Variants of a minibinder against bacterial aspartate dehydrogenase

The starting design is an 83-residue minibinder that lays its second and fourth helices against aspartate dehydrogenase from bacteria. The target sequence shown may be a single domain of the enzyme.

Starting design: GPHLRRAIQIVESILRLPLAEAKRRFRRAISEIMHLAMAEPGNVRLLRRLRVLAERLHRKLGPGNGFARHFVDMIRWFIAENQ

Target: MSKFRIPKTNSVPYDSDKQIAVIKCSICTGEQVAGFKSKEDGHFTEVMLIRDAKDLEMFKKMYKVTEVKKEY

Backbone model:
Amino acid sequence: MSKFRIPKTNSVPYDSDKQIAVIKCSICTGEQVAGFKSKEDGHFTEVMLIRDAKDLEMFKKMYKVTEVKKEY
Amino acid sequence: GPHLRRAIQIVESILRLPLAEAKRRFRRAISEIMHLAMAEPGNVRLLRRLRVLAERLHRKLGPGNGFARHFVDMIRWFIAENQ
Repeated sequence: MSKFRIPKTNSVPYDSDKQIAVIKCSICTGEQVAGFKSKEDGHFTEVMLIRDAKDLEMFKKMYKVTEVKKEY
Repeated sequence: GPHLRRAIQIVESILRLPLAEAKRRFRRAISEIMHLAMAEPGNVRLLRRLRVLAERLHRKLGPGNGFARHFVDMIRWFIAENQ
């Protein structure tokens, strides 16, 4: 019935060899932003806000991320 | 269906805003937009319409805007997944 397939040629911009999935947490606003931090220079690329568990599960599923560390 | 039409309306409203406000509104809205699209994963026709709007939003917000770039990538995934 379902035909859900992840396209092999449309890669996620995430490269686990060069990037780390993190959630950056703002002390000022309480916002949490999921994204990717470069292992080389620490540059953070924002992907989406995480407002609740559903947002986190969506992020993990779309980018095939198993664990995400929080940073402050 | 109604979920994708709502997602389209939200993106259209953001596209009408000045750049700085569009950035702030999209930042807060992207998760809801994606949840709406996930409710109708097989509606490829409306997903393609949403992709066009996402590409316009990416051009408006600029190549350095990670939220916009990843939004385009995620919509492309939904379309490919359900073709």

On binder helix 2, R27 forms salt bridges with target E31 and E46, I30 rests on target M48, and S31 hydrogen-bonds to the backbone of target L49. Binder M34, H35 and M38 meet the target helix around M58. On helix 4, binder F67 and H70 cover the target strand around V47, M74 touches target M62, and W77 reaches the target loop around S11.

Every structure here is a prediction, and every gain or loss in binding is computed, not measured. Each variant changes the binder and is compared with the running best, initially the starting design.

The first variant is H70→F. The histidine, on helix 4, touches target P13, T45 and V47 and hydrogen-bonds to target Y63. The variant ranks worse. It cannot be placed reliably on the target, so its contacts are unknown and the cause remains open.

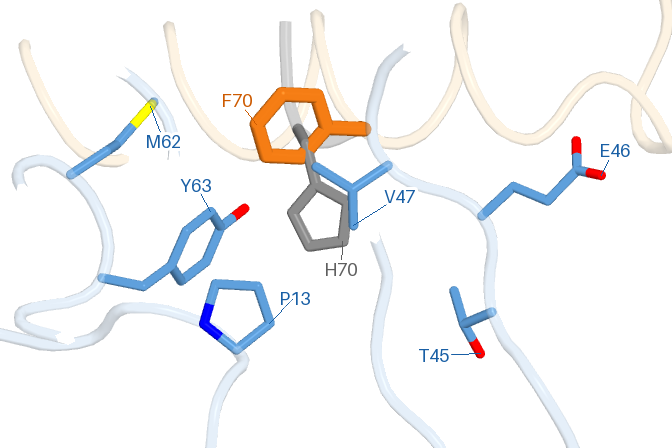
H70→F near target P13, T45, V47 and Y63, with the old side chain gray, the new one orange and target residues blue. Here and below, any dashes link polar atoms that lie close in one sampled model; the text counts only contacts that most of the models share.

N82→W changes a position at the end of helix 4 that has no consistent contact with the target. The ranking is essentially unchanged, and N82 stays. The tryptophan reaches target R5 and P7, while binder R27 loses its touch on target L49. Extra contact at this edge seems to bring no net benefit.

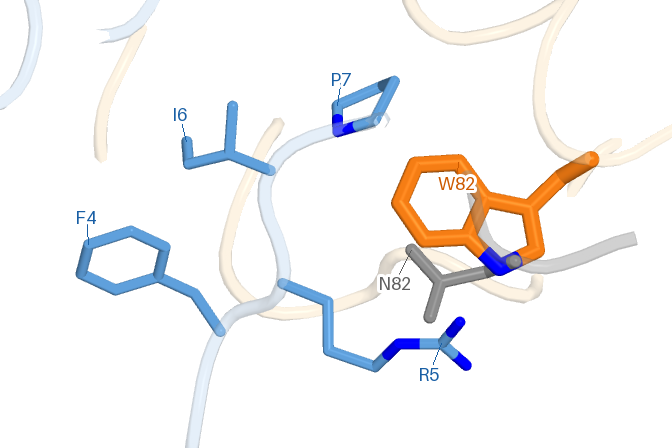
N82→W with target F4, R5, I6 and P7.

F67→M replaces the helix 4 ring that lies across target V33, E46, V47, M48 and L49. This variant far outperforms the start in silico and becomes the running best. Methionine contacts target E46, V47 and M48, and its backbone hydrogen-bonds to that of E46. Binder M34 also gains target M62, and binder H70 gains target F36. A flexible, unbranched side chain may let the helix settle more closely against the strand.

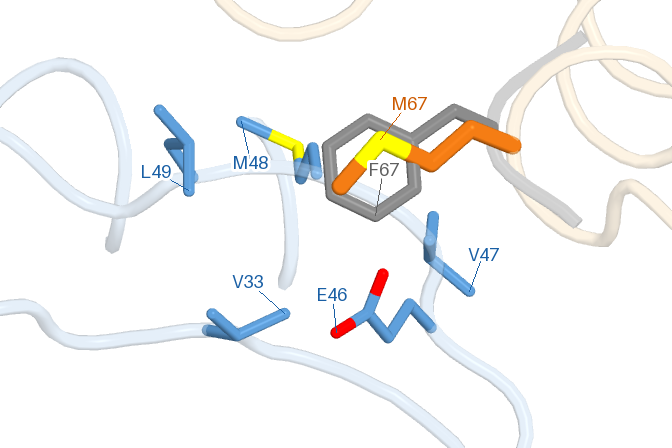
F67→M with target V33 and E46 through L49.

R27→K/M74→F alters both contacting helices. The arginine pairs with target E31 and E46, and the methionine touches target M62. Together the changes rank worse than the running best. Lysine keeps only the E31 salt bridge, phenylalanine still meets M62, and binder H70 loses target F36. The shorter reach of lysine is a plausible cause, though the ring at 74 could also contribute.

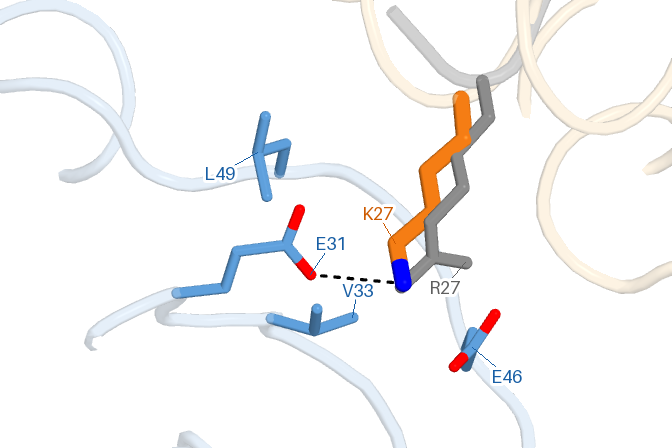
R27→K with target E31, V33, E46 and L49.

R27→E reverses the charge of the residue that bridges target E31 and E46. It underperforms by a wide margin in silico. No dependable arrangement of the complex emerges, but repulsion is a likely reason, since an acid would now face acidic partners.

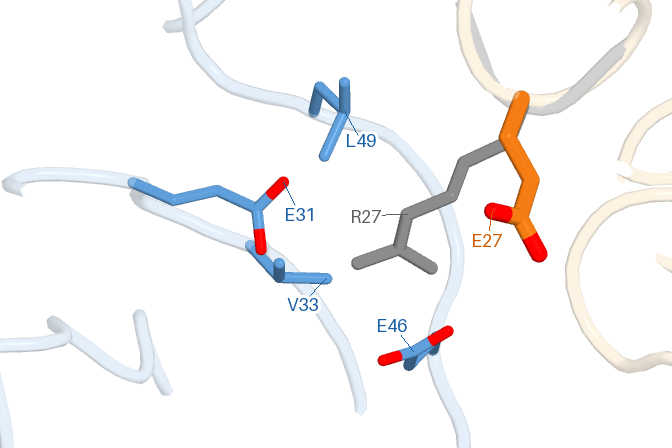
R27→E laid onto the earlier design's pose, near target E31 and E46.

H35→M, on helix 2, replaces a histidine that lies against target K54 and M58 and hydrogen-bonds to target D55. The result ranks far worse. Methionine retains only K54, while binder H70 loses target F36 and binder W77 loses target S11. This partly charged site probably needs a hydrogen-bond donor for D55, which methionine's side chain cannot supply.

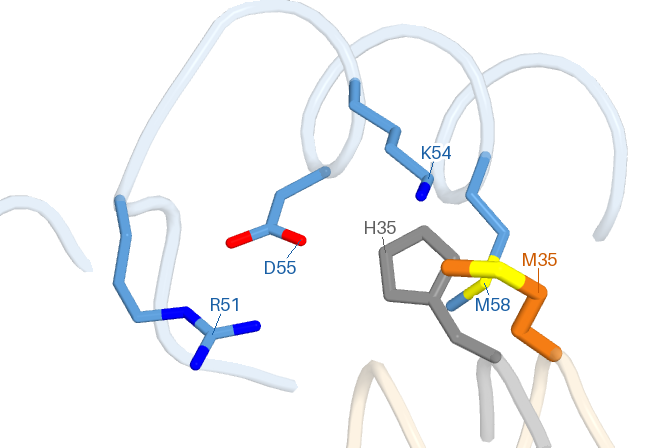
H35→M with target R51, K54, D55 and M58.

M67→L exchanges the methionine that sits on target E46, V47 and M48 and shares a backbone hydrogen bond with E46. In silico, the variant underperforms heavily, and its position on the target is uncertain. Leucine is similarly hydrophobic but branched, which suggests that shape matters at this site.

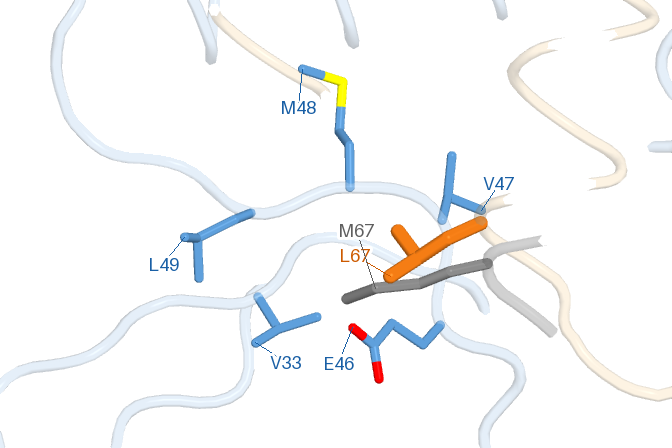
M67→L with target V33 and E46 through L49.

R28→K swaps one basic residue for another on helix 2, where the arginine only grazes target L49. The variant ranks level with the running best and is not carried forward. Lysine grazes L49 too, as might be expected of a conservative change at the rim.

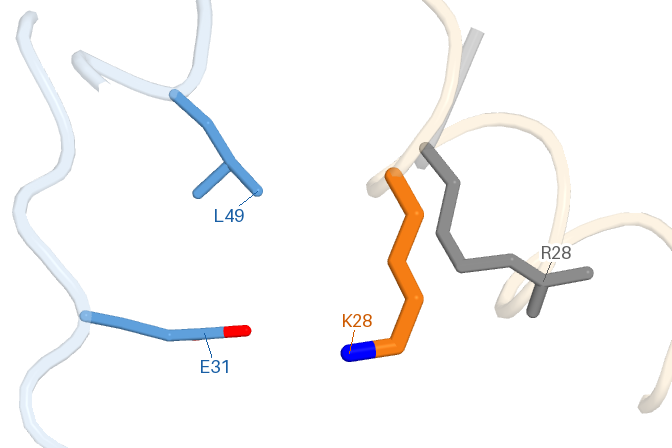
R28→K with target E31 and L49.

M34→I/M67→H replaces a helix 2 methionine touching target M58 and M62, along with the helix 4 methionine on target E46, V47 and M48. The pair ranks far worse. Both new residues keep the same partners, including the backbone bond to E46, so the contacts do not explain the drop. Neither change can be blamed separately.

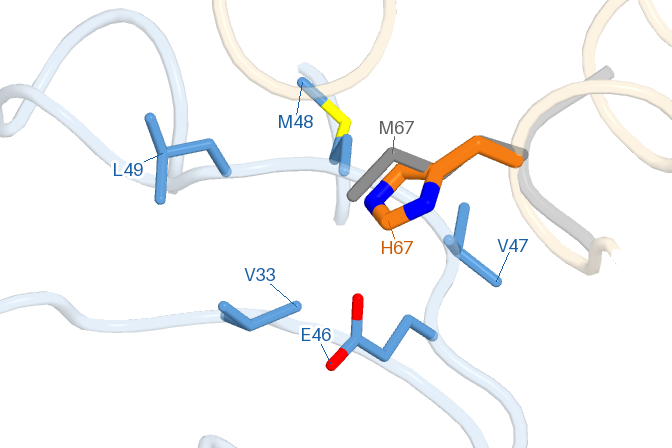
M67→H with target V33 and E46 through L49.

R27→W puts a large neutral ring in place of the arginine paired with target E31 and E46. It falls far below the running best in the ranking and yields no trustworthy placement. Tryptophan cannot form salt bridges, so losing the positive charge may be enough to hurt, although its bulk could matter too.

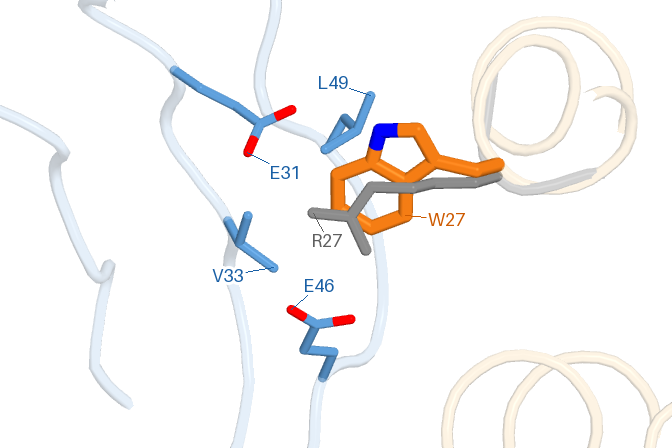
R27→W laid onto the earlier design's pose, near target E31 and E46.

W77→Y/F78→M changes neighbors on helix 4. The tryptophan touches target S11, V12 and M62, while the phenylalanine has no lasting target contact. The variant outperforms the running best in silico, and both changes are carried forward. Tyrosine keeps S11 and V12, gives up M62 and hydrogen-bonds to target K64. Binder M78 stays out of the interface. The new bond may help, but so might an effect of M78 within the binder, and the two are not separated.

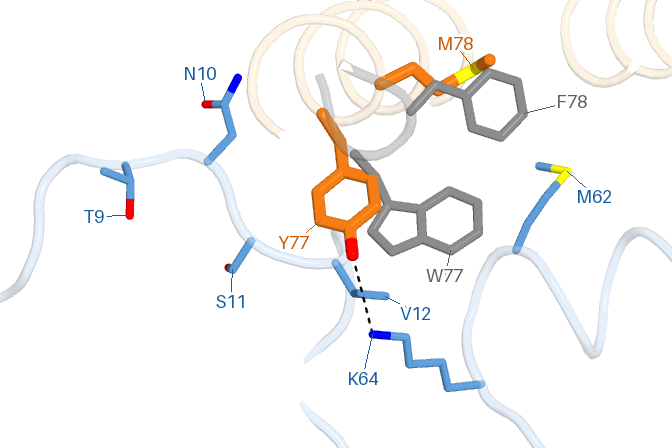
W77→Y/F78→M with target S11, V12, M62 and K64.

M74→I introduces a branched side chain where methionine now touches target M62 and Y63. The ranking holds steady, and M74 is retained. Isoleucine keeps both partners and adds target V12. This site appears to accept more than one shape of medium-sized hydrophobic residue.

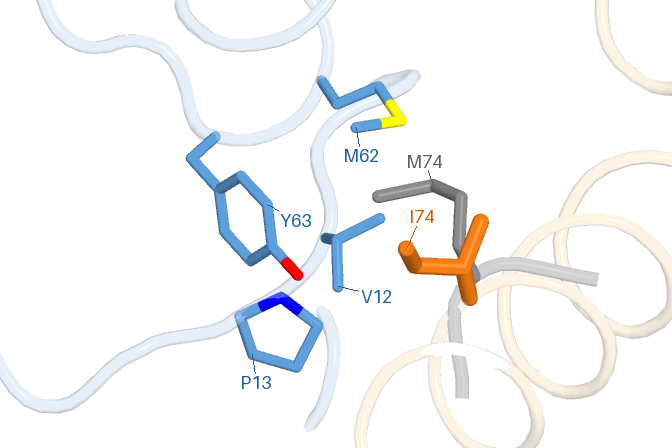
M74→I with target V12, P13, M62 and Y63.

H70→A removes the ring that contacts target P13, F36 and V47 in the running best. The variant ranks about the same, so H70 stays. Alanine touches only V47, but binder M67 gains target L49 and binder Y77 gains a hydrogen bond to the backbone of target S11. Either these compensate or the histidine contributes little.

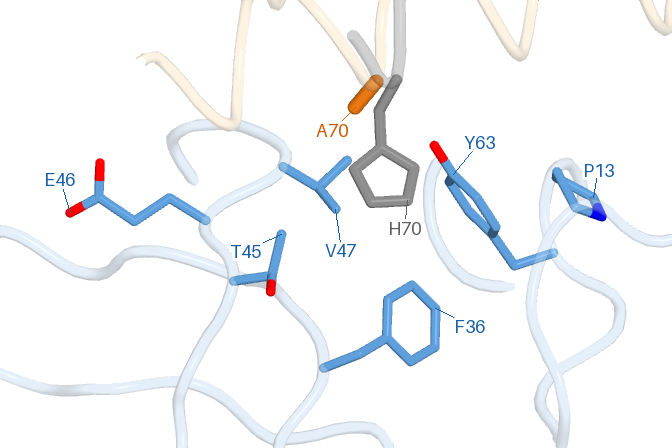
H70→A with target P13, F36, V47 and Y63.

Y77→R replaces the tyrosine that rests on target S11 and V12 and hydrogen-bonds to target K64. It performs comparably in silico, and Y77 is kept. The arginine puts a positive charge close to K64, which would normally be unfavorable, so the contacts do not account for the tie. The result also casts doubt on the K64 hydrogen bond as the source of the earlier gain.

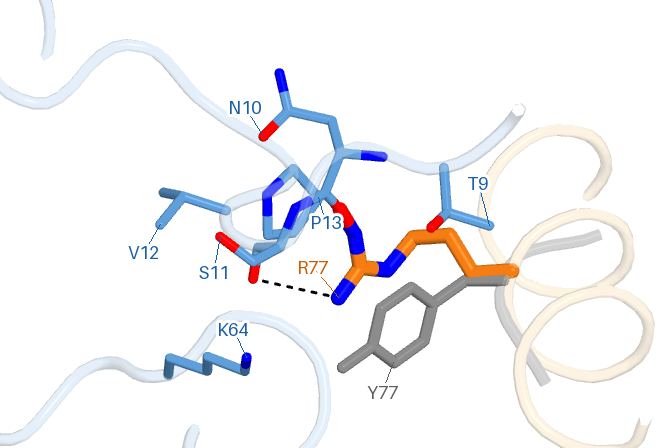
Y77→R with target S11, V12, P13 and K64.

G66→S adds a small polar side chain on helix 4, where glycine only brushes target T45 and E46. The variant ranks better and becomes the running best. Serine sits against T45 and hydrogen-bonds to the E46 backbone, and binder Y77 picks up target P13. The serine probably reinforces the hold on the strand that neighboring binder M67 already engages.

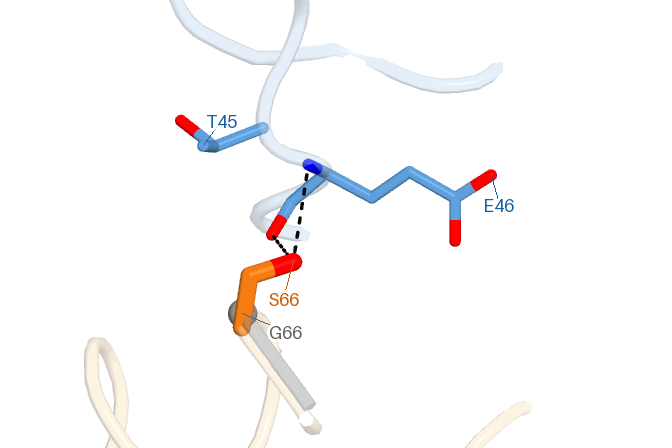
G66→S with target T45 and E46.

H35→E/M74→Q replaces the histidine that touches target K54 and M58 and bonds to D55, together with the methionine on target P13, M62 and Y63. The combination underperforms in silico. Glutamate keeps M58 and forms salt bridges with target R51 and K54, but lies near the like-charged D55. Glutamine retains M62 and Y63 and bonds to the M62 backbone. Binder H70 gains a hydrogen bond to target Y63, yet binder S66 loses target T45, M67 its backbone bond to target E46, and Y77 its contact with target P13. Repulsion and a looser hold on the strand may outweigh the new bonds, though neither change is isolated.

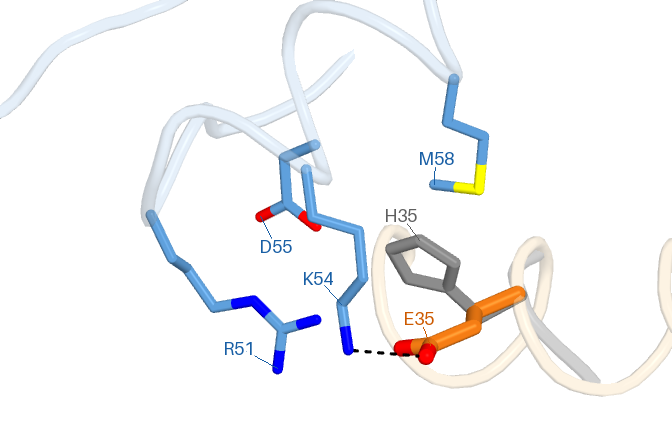
H35→E with target R51, K54, D55 and M58.

M74→E places an acid where methionine meets target P13, M62 and Y63. It ranks far worse. Glutamate touches target S11 and M62 and hydrogen-bonds to Y63, and binder Y77 reaches target K8 and T9. Meanwhile binder S66 loses target T45, M67 its backbone bond to target E46, and H70 its contact with target F36. A charge is probably costly in this largely nonpolar patch and may shift helix 4 away from the strand.

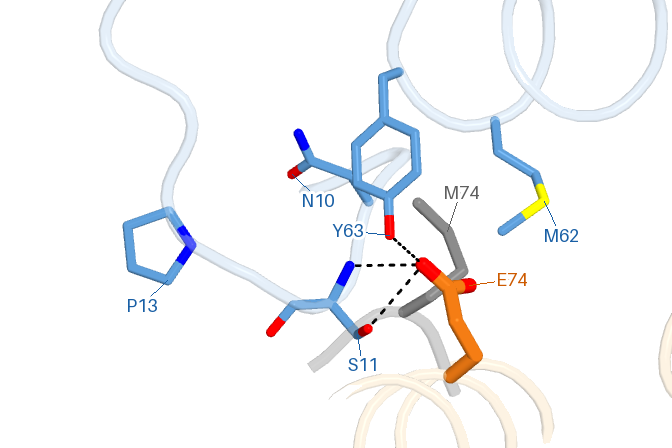
M74→E with target S11, P13, M62 and Y63.

H70→Y enlarges the ring that now touches target F36 and V47. The ranking scarcely moves, and the running best stands. Tyrosine keeps those partners and adds target T45 and Y63, while binder S66 loses T45 and binder M67 loses its backbone bond to target E46. The gains and losses may cancel. Ring size alone seems not to explain the phenylalanine result, which arises in a different binder background.

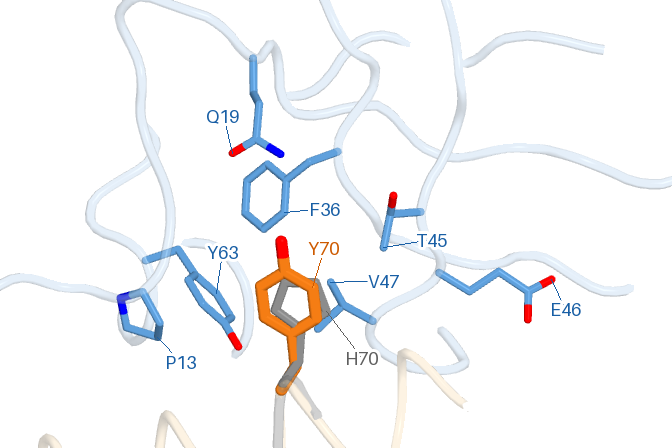
H70→Y with target F36, T45, V47 and Y63.

The best design overall carries G66→S/F67→M/W77→Y/F78→M. It ranks far better than the start, and its interface is predicted with confidence.

Final design: GPHLRRAIQIVESILRLPLAEAKRRFRRAISEIMHLAMAEPGNVRLLRRLRVLAERLHRKLGPGNSMARHFVDMIRYMIAENQ

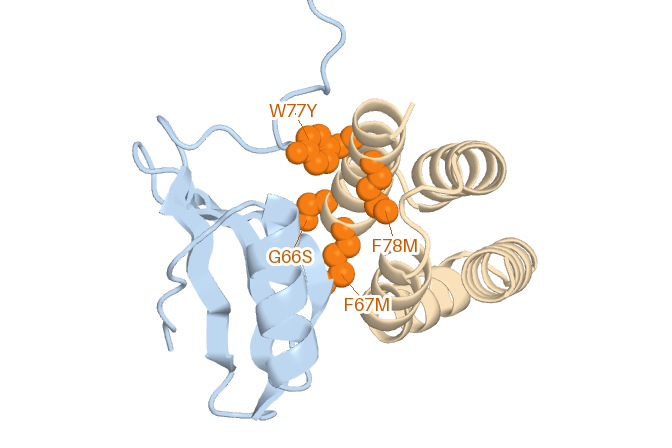
The final complex, with the target pale blue, the binder pale orange and the side chains that differ from the start as orange spheres.

Against this target, the predictions favor a binder that holds the target strand from T45 to L49 while covering target M58 and M62. On helix 4, that means flexible, unbranched methionine at 67, which gives the largest gain, and serine at 66, both bonding to the backbone of target E46. Helix 2 does best with arginine at 27 for target E31 and E46, and histidine at 35 for target D55. Binder I30, S31, M34 and M38 complete that face, although none is varied alone. Position 74 suits a medium-sized hydrophobic residue such as methionine or isoleucine.

There is more freedom at binder 70, where alanine and tyrosine match histidine, and at 77, where arginine matches tyrosine alongside M78. The changes at binder 28 and 82 make little difference. The predictions disfavor glutamate or tryptophan at 27, methionine at 35, leucine or phenylalanine at 67, an acid at 74 and, in the starting background, phenylalanine at 70. They also give no reward for new contacts that come at the expense of the hold on the target strand.